Shaping an antibody against a DUF4143 protein

The target is a DUF4143 domain-containing protein from Actinomycetes. Its binding site spans strands bearing aromatic and aliphatic side chains, bordered by helices and charged loops.

Target sequence: MLESFVVQEAIRQTTWMDDPVSAGYWRTRDDIEVDLVLERHDGAVVAIEVKAGDHVKRTQLSPLVALRDRLGSSFVAGITFYTGATGYEVDDRIHVLPIERLWT

Starting antibody Fv: VH: QVQLQESGPGLVKPSETLSLTCTVSGGSISDRYYTWGWIRQPPGKGLEWIGSIYHRGITNYNPSLKSRVTISVDTSKNQFSLKMNSMTAADTAVYYCARIEPEDGEEFLGLWRIVFGYWGQGTLVTVSS VL: QSALTQPPSVSGAPGQRVAISCTGSSANIGAGLRVHWYQQLPRTAPKLLIYGADKRASGVPDRFSGSQSGTSASLVITGLQPEDEADYFCQSADRSIFSVVFGTGTKVTVL

A model of the two together, with the target as the first chain:
Amino acid sequence: MLESFVVQEAIRQTTWMDDPVSAGYWRTRDDIEVDLVLERHDGAVVAIEVKAGDHVKRTQLSPLVALRDRLGSSFVAGITFYTGATGYEVDDRIHVLPIERLWT
Amino acid sequence: QVQLQESGPGLVKPSETLSLTCTVSGGSISDRYYTWGWIRQPPGKGLEWIGSIYHRGITNYNPSLKSRVTISVDTSKNQFSLKMNSMTAADTAVYYCARIEPEDGEEFLGLWRIVFGYWGQGTLVTVSS
Amino acid sequence: QSALTQPPSVSGAPGQRVAISCTGSSANIGAGLRVHWYQQLPRTAPKLLIYGADKRASGVPDRFSGSQSGTSASLVITGLQPEDEADYFCQSADRSIFSVVFGTGTKVTVL
Repeated sequence: MLESFVVQEAIRQTTWMDDPVSAGYWRTRDDIEVDLVLERHDGAVVAIEVKAGDHVKRTQLSPLVALRDRLGSSFVAGITFYTGATGYEVDDRIHVLPIERLWT
Repeated sequence: QVQLQESGPGLVKPSETLSLTCTVSGGSISDRYYTWGWIRQPPGKGLEWIGSIYHRGITNYNPSLKSRVTISVDTSKNQFSLKMNSMTAADTAVYYCARIEPEDGEEFLGLWRIVFGYWGQGTLVTVSS
Repeated sequence: QSALTQPPSVSGAPGQRVAISCTGSSANIGAGLRVHWYQQLPRTAPKLLIYGADKRASGVPDRFSGSQSGTSASLVITGLQPEDEADYFCQSADRSIFSVVFGTGTKVTVL
């Protein structure tokens, strides 16, 4: 429910960017999944996850880390939106942000 | 075996809105491995992609049609739908729904890796007074 | 004009080889985007024939083969059969127009 709202808002906001983006998801045979993958025409990728809690464990970021490692330099950022108040970078190009930062 | 069935009016008046529904059977529209698309073909002519939807609401649209197209999903009915506003004679075509599969069968990263693996039978929509 | 161009028609006698080209650009095939092929029998829906440039869909005979190089792709039918008489479309995506794109279509006639 919250996840669907955030995904819809992120897609809606991409209509205001200078460059068009493709919206999709990523899933592997090992059930690794990223909820929303935004890819620009030049191959740059932003990956987005949504968690309903106010704490994010490092293990919950492993799908973003897996996609980052798979894509290398094409991976710009992985972001997990959560209900907590503090934004921080957990690992190289992997961020946890308050969900309200989606609008700011 | 997945099957897709288009339904909707065969005749639409100019300036009106087309509404089509695709009913999915033999599979679930909520399967996170697949996305769902609409394609059209004017009689005797080539194929044109309209857009795609993932059941969680991720959409991609043909930029030339985006201003008048809406694709939606109803997971409770195992259906997805097409609405196209401001129809003209140029929109007369056979409309197909299709299941989109990842190019290599494991991963899907949006619009660049779209394969139309299963198609509906198509429905002719004529735009005429 | 179309992002992917195909010859309007090709023909061959039964048992012969025909090839269908799909000519693109640096924005689609030349960007590494894979080409897929569909067969459309008269008055029917398209059917997936080849995907990922060279992989046959389930149930497709091995006389159909695909390839891709540079900015172009090719579908080859060897041992042409009467039932191969159909329209054939290539499909890819295009990064400059930001769309899924289909080729212009090729009618294969079996003489």

All structures and binding effects here are computed predictions, not experimental findings. H: and L: mark the binder's heavy and light chains, target residues have no prefix, and numbering is sequential along each chain. Each step modifies the parent, the best design so far, and its substitutions carry forward only if it improves on that parent.

Would H:R56H, H:E106W and H:F108L be a step backward? No, the prediction is more like standing still. In CDR-H2, histidine gives up the arginine's salt bridges to E3, E33 and D35. In CDR-H3, H:W106 finds no steady partner, while H:L108 packs against W26 and V37 instead of Y25. Either the bridges are dispensable or the new packing offsets their loss.

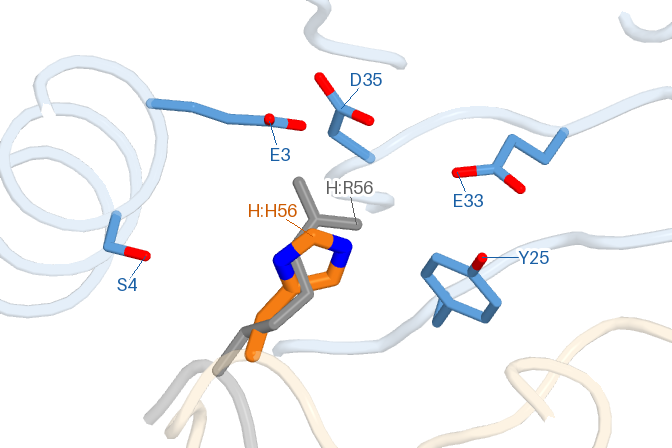
H:R56H near E3, S4, E33 and D35, with the old side chain gray, the new one orange and target residues blue. Only one of the repeated predictions is pictured each time, with dashes for its possible hydrogen bonds; the text goes by what most predictions agree on, which may be fewer bonds.

How should H:I58S with L:A31S rank in predicted binding? Below the parent. H:I58 rests against V7, A23, G24 and L36, whereas L:A31 in CDR-L1 has no lasting contact. The variant cannot be placed reliably, but serine is plausibly too small and polar for the isoleucine's hydrophobic patch.

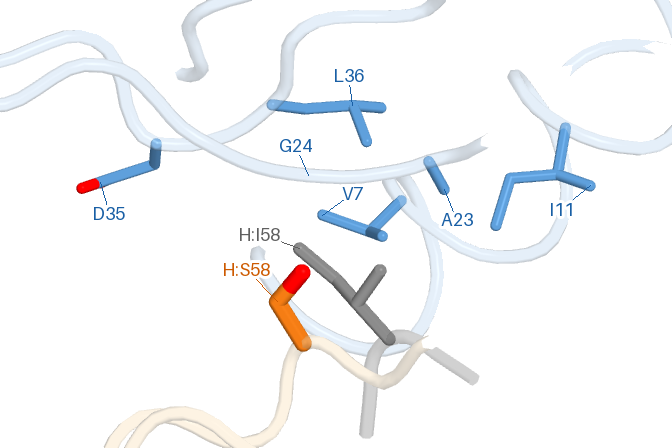
H:I58S beside V7, A23, G24 and L36.

Would you expect H:G105P and H:L109N to destabilise the complex? No, it is likely stabilised, and this becomes the parent. In CDR-H3, proline settles against R29 and may stiffen the loop. Asparagine trades leucine's packing against W26 and V37 for hydrogen bonds to the backbone and side chain of Y25, while H:F108 takes up contact with W26.

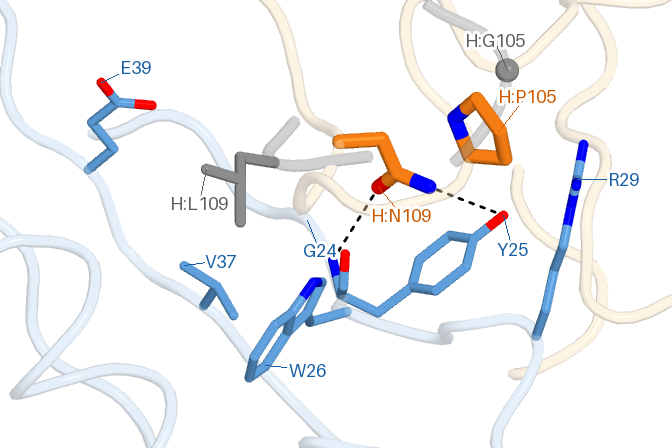
H:L109N and H:G105P with Y25, W26, R29 and V37.

What is the expected outcome of H:N109L with H:G110F? Binding is likely impaired. Leucine loses the asparagine's hydrogen bonds to Y25, and phenylalanine only grazes G24 and Y25. This suggests that polar pairing at this strand is worth more than added hydrophobic bulk.

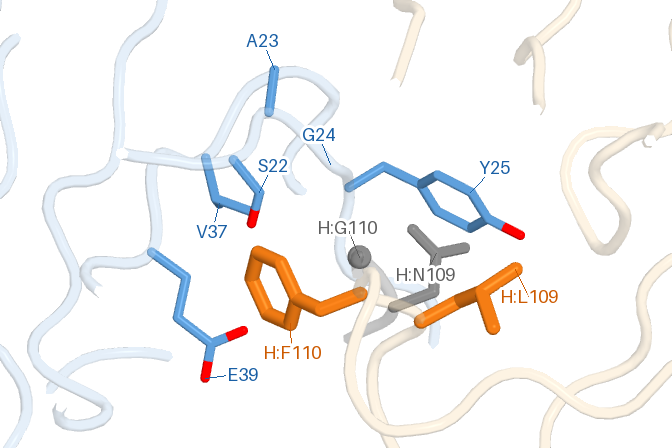
H:N109L and H:G110F near G24 and Y25.

Would H:Y33L, L:R95K and L:F98E set the binder back? Yes, predicted binding worsens greatly. In the parent, H:Y33 of CDR-H1 hydrogen-bonds to the backbone of T28 and R29. In CDR-L3, L:R95 pairs with E39 and L:F98 covers P20, V21 and S22. No dependable pose emerges, though replacing that aromatic cover with a charge is one plausible cost.

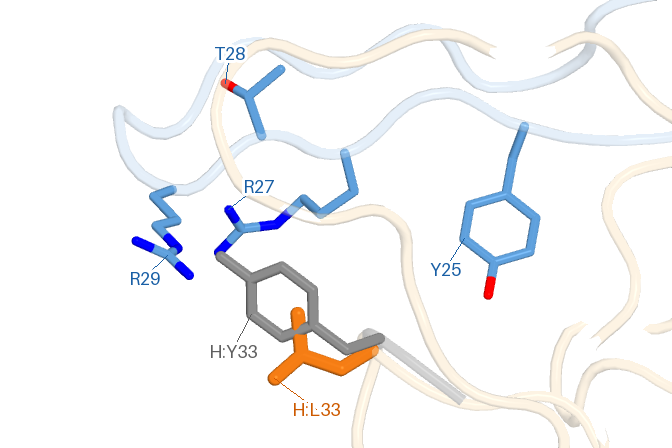
H:Y33L laid onto the parent's pose, beside R27, T28 and R29.

Where should H:F108Q with H:G110I rank in modelled binding? Below the parent. H:F108 lies among W26, V37, E39, L67 and L71, a largely hydrophobic pocket that glutamine abandons for Y25 and R27. Isoleucine gains packing against G24 and Y25, but H:N109 loses its bonds to the Y25 backbone. The new contacts apparently cannot repay these losses.

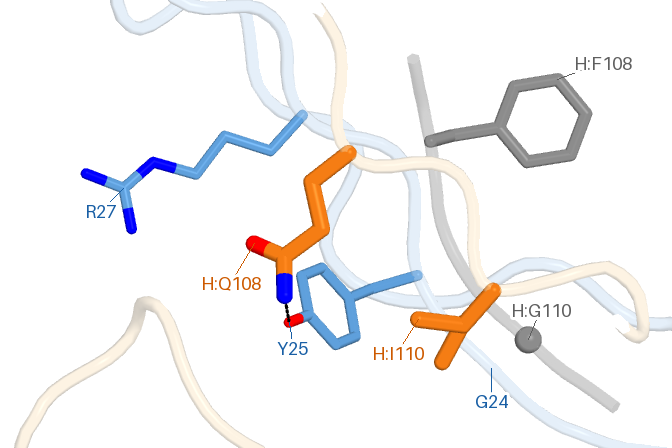
H:F108Q and H:G110I near G24, Y25 and R27, with the parent laid onto the new pose.

Would you expect H:T59I and H:E107P to weaken the complex? Yes, it is likely destabilised. Neither position makes much contact before or after, yet H:E106 loses its backbone hydrogen bond to W26, and H:N109 loses a bond to the Y25 backbone. Proline here may bend CDR-H3 unfavorably for its neighbors.

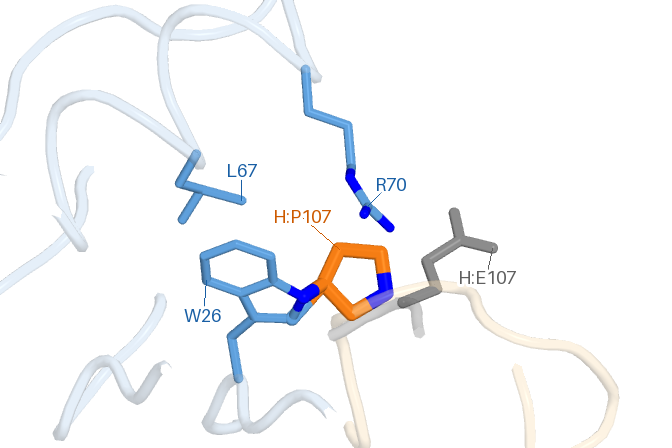
H:E107P near W26, L67 and R70.

What should we expect from H:N60S with H:N109D? Binding is likely severely impaired. Both asparagines bond to target backbone, H:N60 of CDR-H2 at A23 and H:N109 at Y25. The variant's placement is uncertain, but serine may fall short, and aspartate lacks the amide that can donate a hydrogen bond.

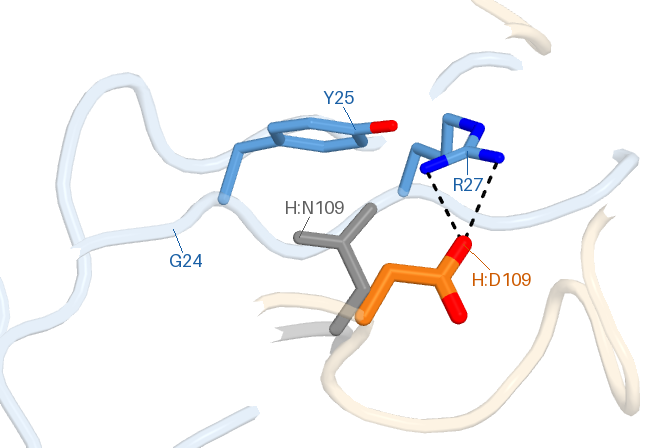
H:N109D beside G24, Y25 and R27.

Would H:Y34E and H:I58K be a step backward? Yes, computed binding worsens. H:Y34 only brushes Y25, while H:I58 nestles among I11, A23, G24, Y25 and L36. Without a trustworthy pose the explanation is tentative, but lysine, like serine earlier, probably suits this nonpolar patch poorly.

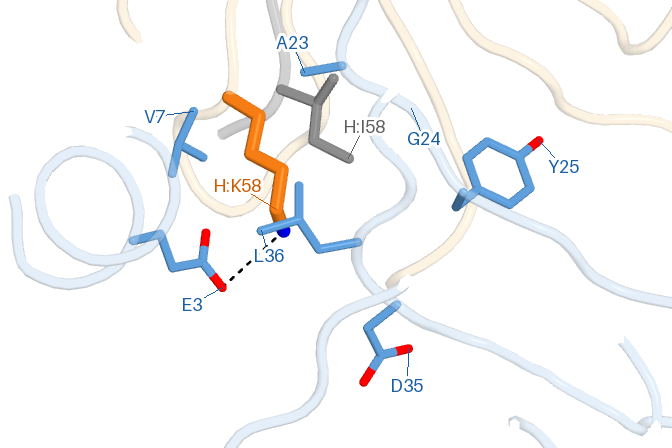
H:I58K with V7, A23, Y25 and L36.

How should H:F108P with H:W112Y rank in predicted binding? Far above the parent, which it replaces. Proline keeps contact with W26, V37 and L67 and may hold CDR-H3 in a suitable shape. Tyrosine lies against S22 and E39, without tryptophan's hydrogen bond to E39. The contacts alone do not explain so large a gain, and either substitution could be responsible.

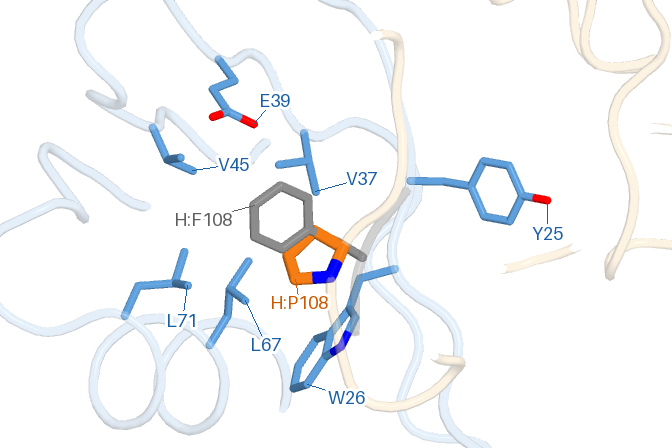
H:F108P among W26, V37, L67 and L71.

Would you expect H:E106D and H:Y112E to destabilise the complex? Yes, the predicted loss is large. Aspartate preserves the backbone hydrogen bonds to W26 and R70, though it no longer leans on T28. H:E112 replaces aromatic packing with a negative charge beside E39, making repulsion the likelier cause.

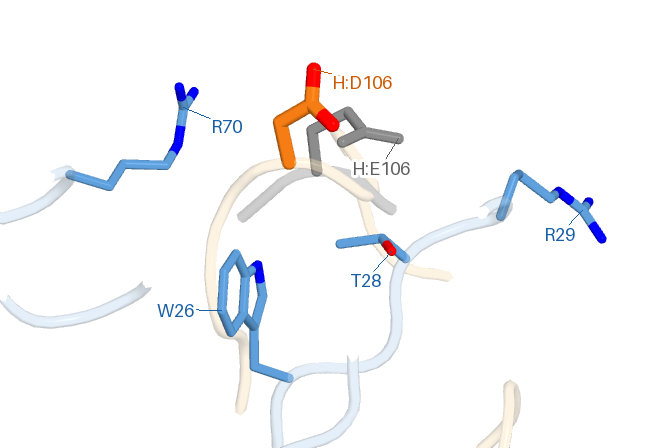
H:E106D near W26, T28, R29 and R70.

What outcome is expected for H:R56G, H:P105G and H:P108F? Binding is likely much impaired. H:G56 loses the arginine's salt bridges, H:G105 swaps packing against R29 for a backbone hydrogen bond, and H:F108 still reaches W26 and V37. Since losing those bridges was tolerated earlier, removal of the prolines may matter more.

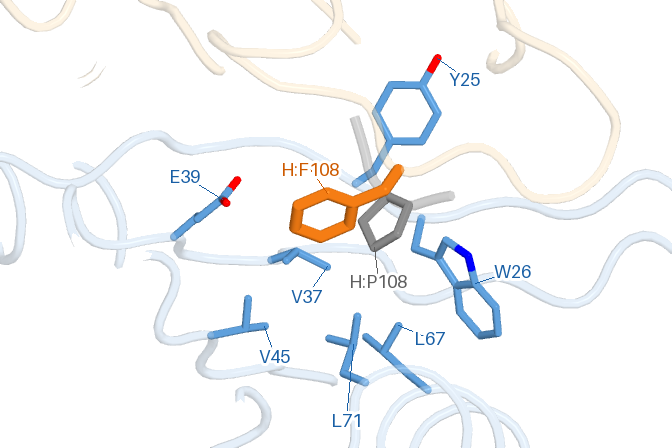
H:P108F among W26, V37, V45 and L67.

Would H:D31S, H:Y33N and H:R56S be a step backward? No, they are a predicted step forward and give the next parent. H:S31, like the aspartate, makes no steady contact, and H:N33 keeps the backbone bond to Y25 while losing packing against R27. H:S56 exchanges the salt bridges for contact with target L2. Elsewhere, H:D104 gains a salt bridge to R29, H:E106 bonds to that residue's backbone and H:P108 reaches L71, so the benefit may be indirect.

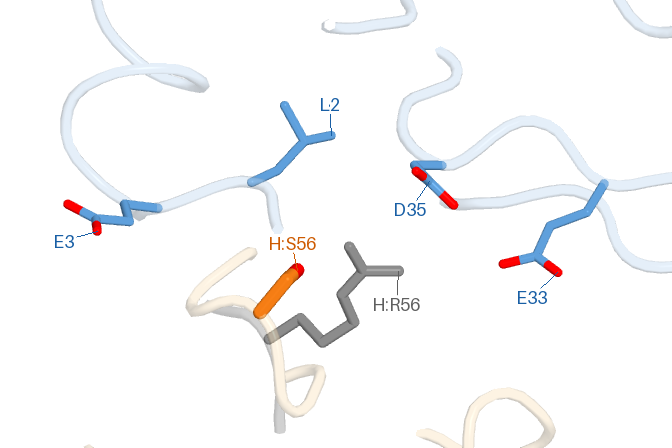
H:R56S with target L2, E3, E33 and D35.

Where should H:P105G, H:G110F and H:Y112S together rank in modelled binding? Far below the parent. Glycine loses the packing against R29, and the H:D104 salt bridge disappears. Phenylalanine reaches V37, E39 and V45, perhaps competing with H:P108, which loses V37. Serine hydrogen-bonds to E39 but gives up tyrosine's packing.

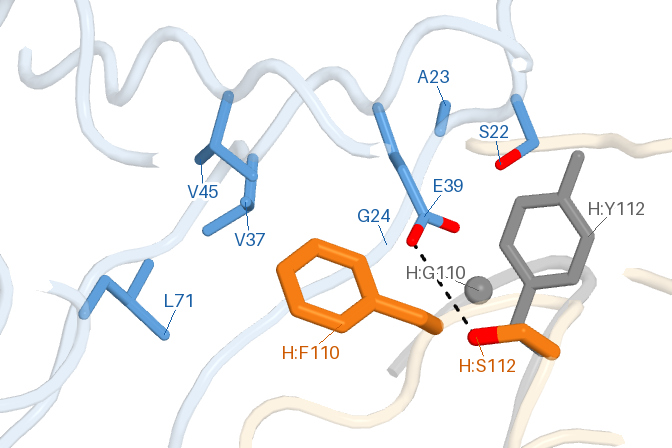
H:G110F and H:Y112S near S22, V37, E39 and V45.

Would you expect H:N33V and H:D104E to weaken the complex? Yes, it is likely destabilised. Valine retains the backbone bond to Y25, but neighboring H:Y34 loses its own. Glutamate keeps aspartate's charge yet loses the salt bridge to R29, suggesting that side-chain length matters here.

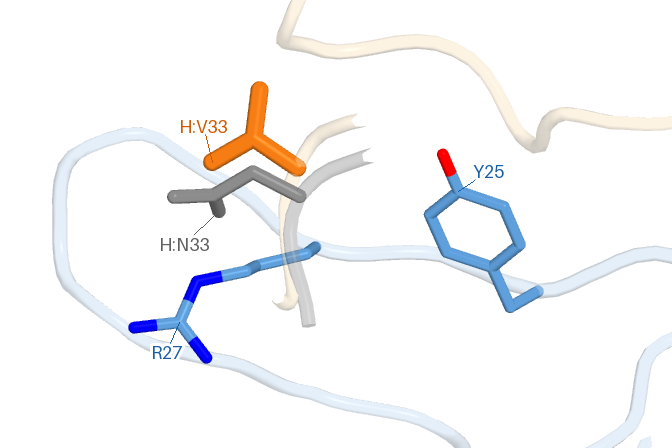
H:N33V beside Y25 and R27.

The best design therefore carries H:D31S, H:Y33N, H:R56S, H:G105P, H:F108P, H:L109N and H:W112Y, and is predicted to bind far better than the start.

Its sequence: VH: QVQLQESGPGLVKPSETLSLTCTVSGGSISSRNYTWGWIRQPPGKGLEWIGSIYHSGITNYNPSLKSRVTISVDTSKNQFSLKMNSMTAADTAVYYCARIEPEDPEEPNGLYRIVFGYWGQGTLVTVSS VL: QSALTQPPSVSGAPGQRVAISCTGSSANIGAGLRVHWYQQLPRTAPKLLIYGADKRASGVPDRFSGSQSGTSASLVITGLQPEDEADYFCQSADRSIFSVVFGTGTKVTVL

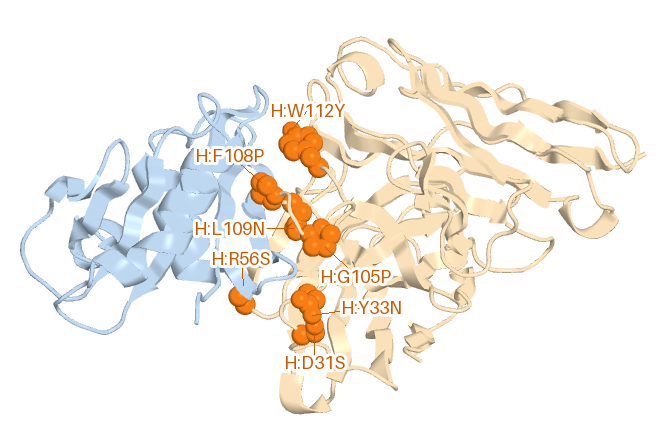
The final complex, with the target pale blue, the binder pale orange and side chains that differ from the start as orange spheres.

What, then, does this target want? Because substitutions come in groups, each preference is an inference. The predictions favor a CDR-H3 with a short acid, H:D104, and a proline, H:P105, at R29, a compact nonpolar H:P108 against W26 and V37, an amide, H:N109, pairing with the Y25 backbone, and an aromatic H:Y112 beside E39. Around that loop, they favor keeping hydrophobic H:I58, the hydrogen-bonding H:N60, positive L:R95 near E39 and aromatic L:F98, while small polar residues suffice at H:33 and H:56.

The predictions argue against polar or charged replacements for H:I58, acids at H:109 or H:112, bulk in place of H:G110, and proline at H:107.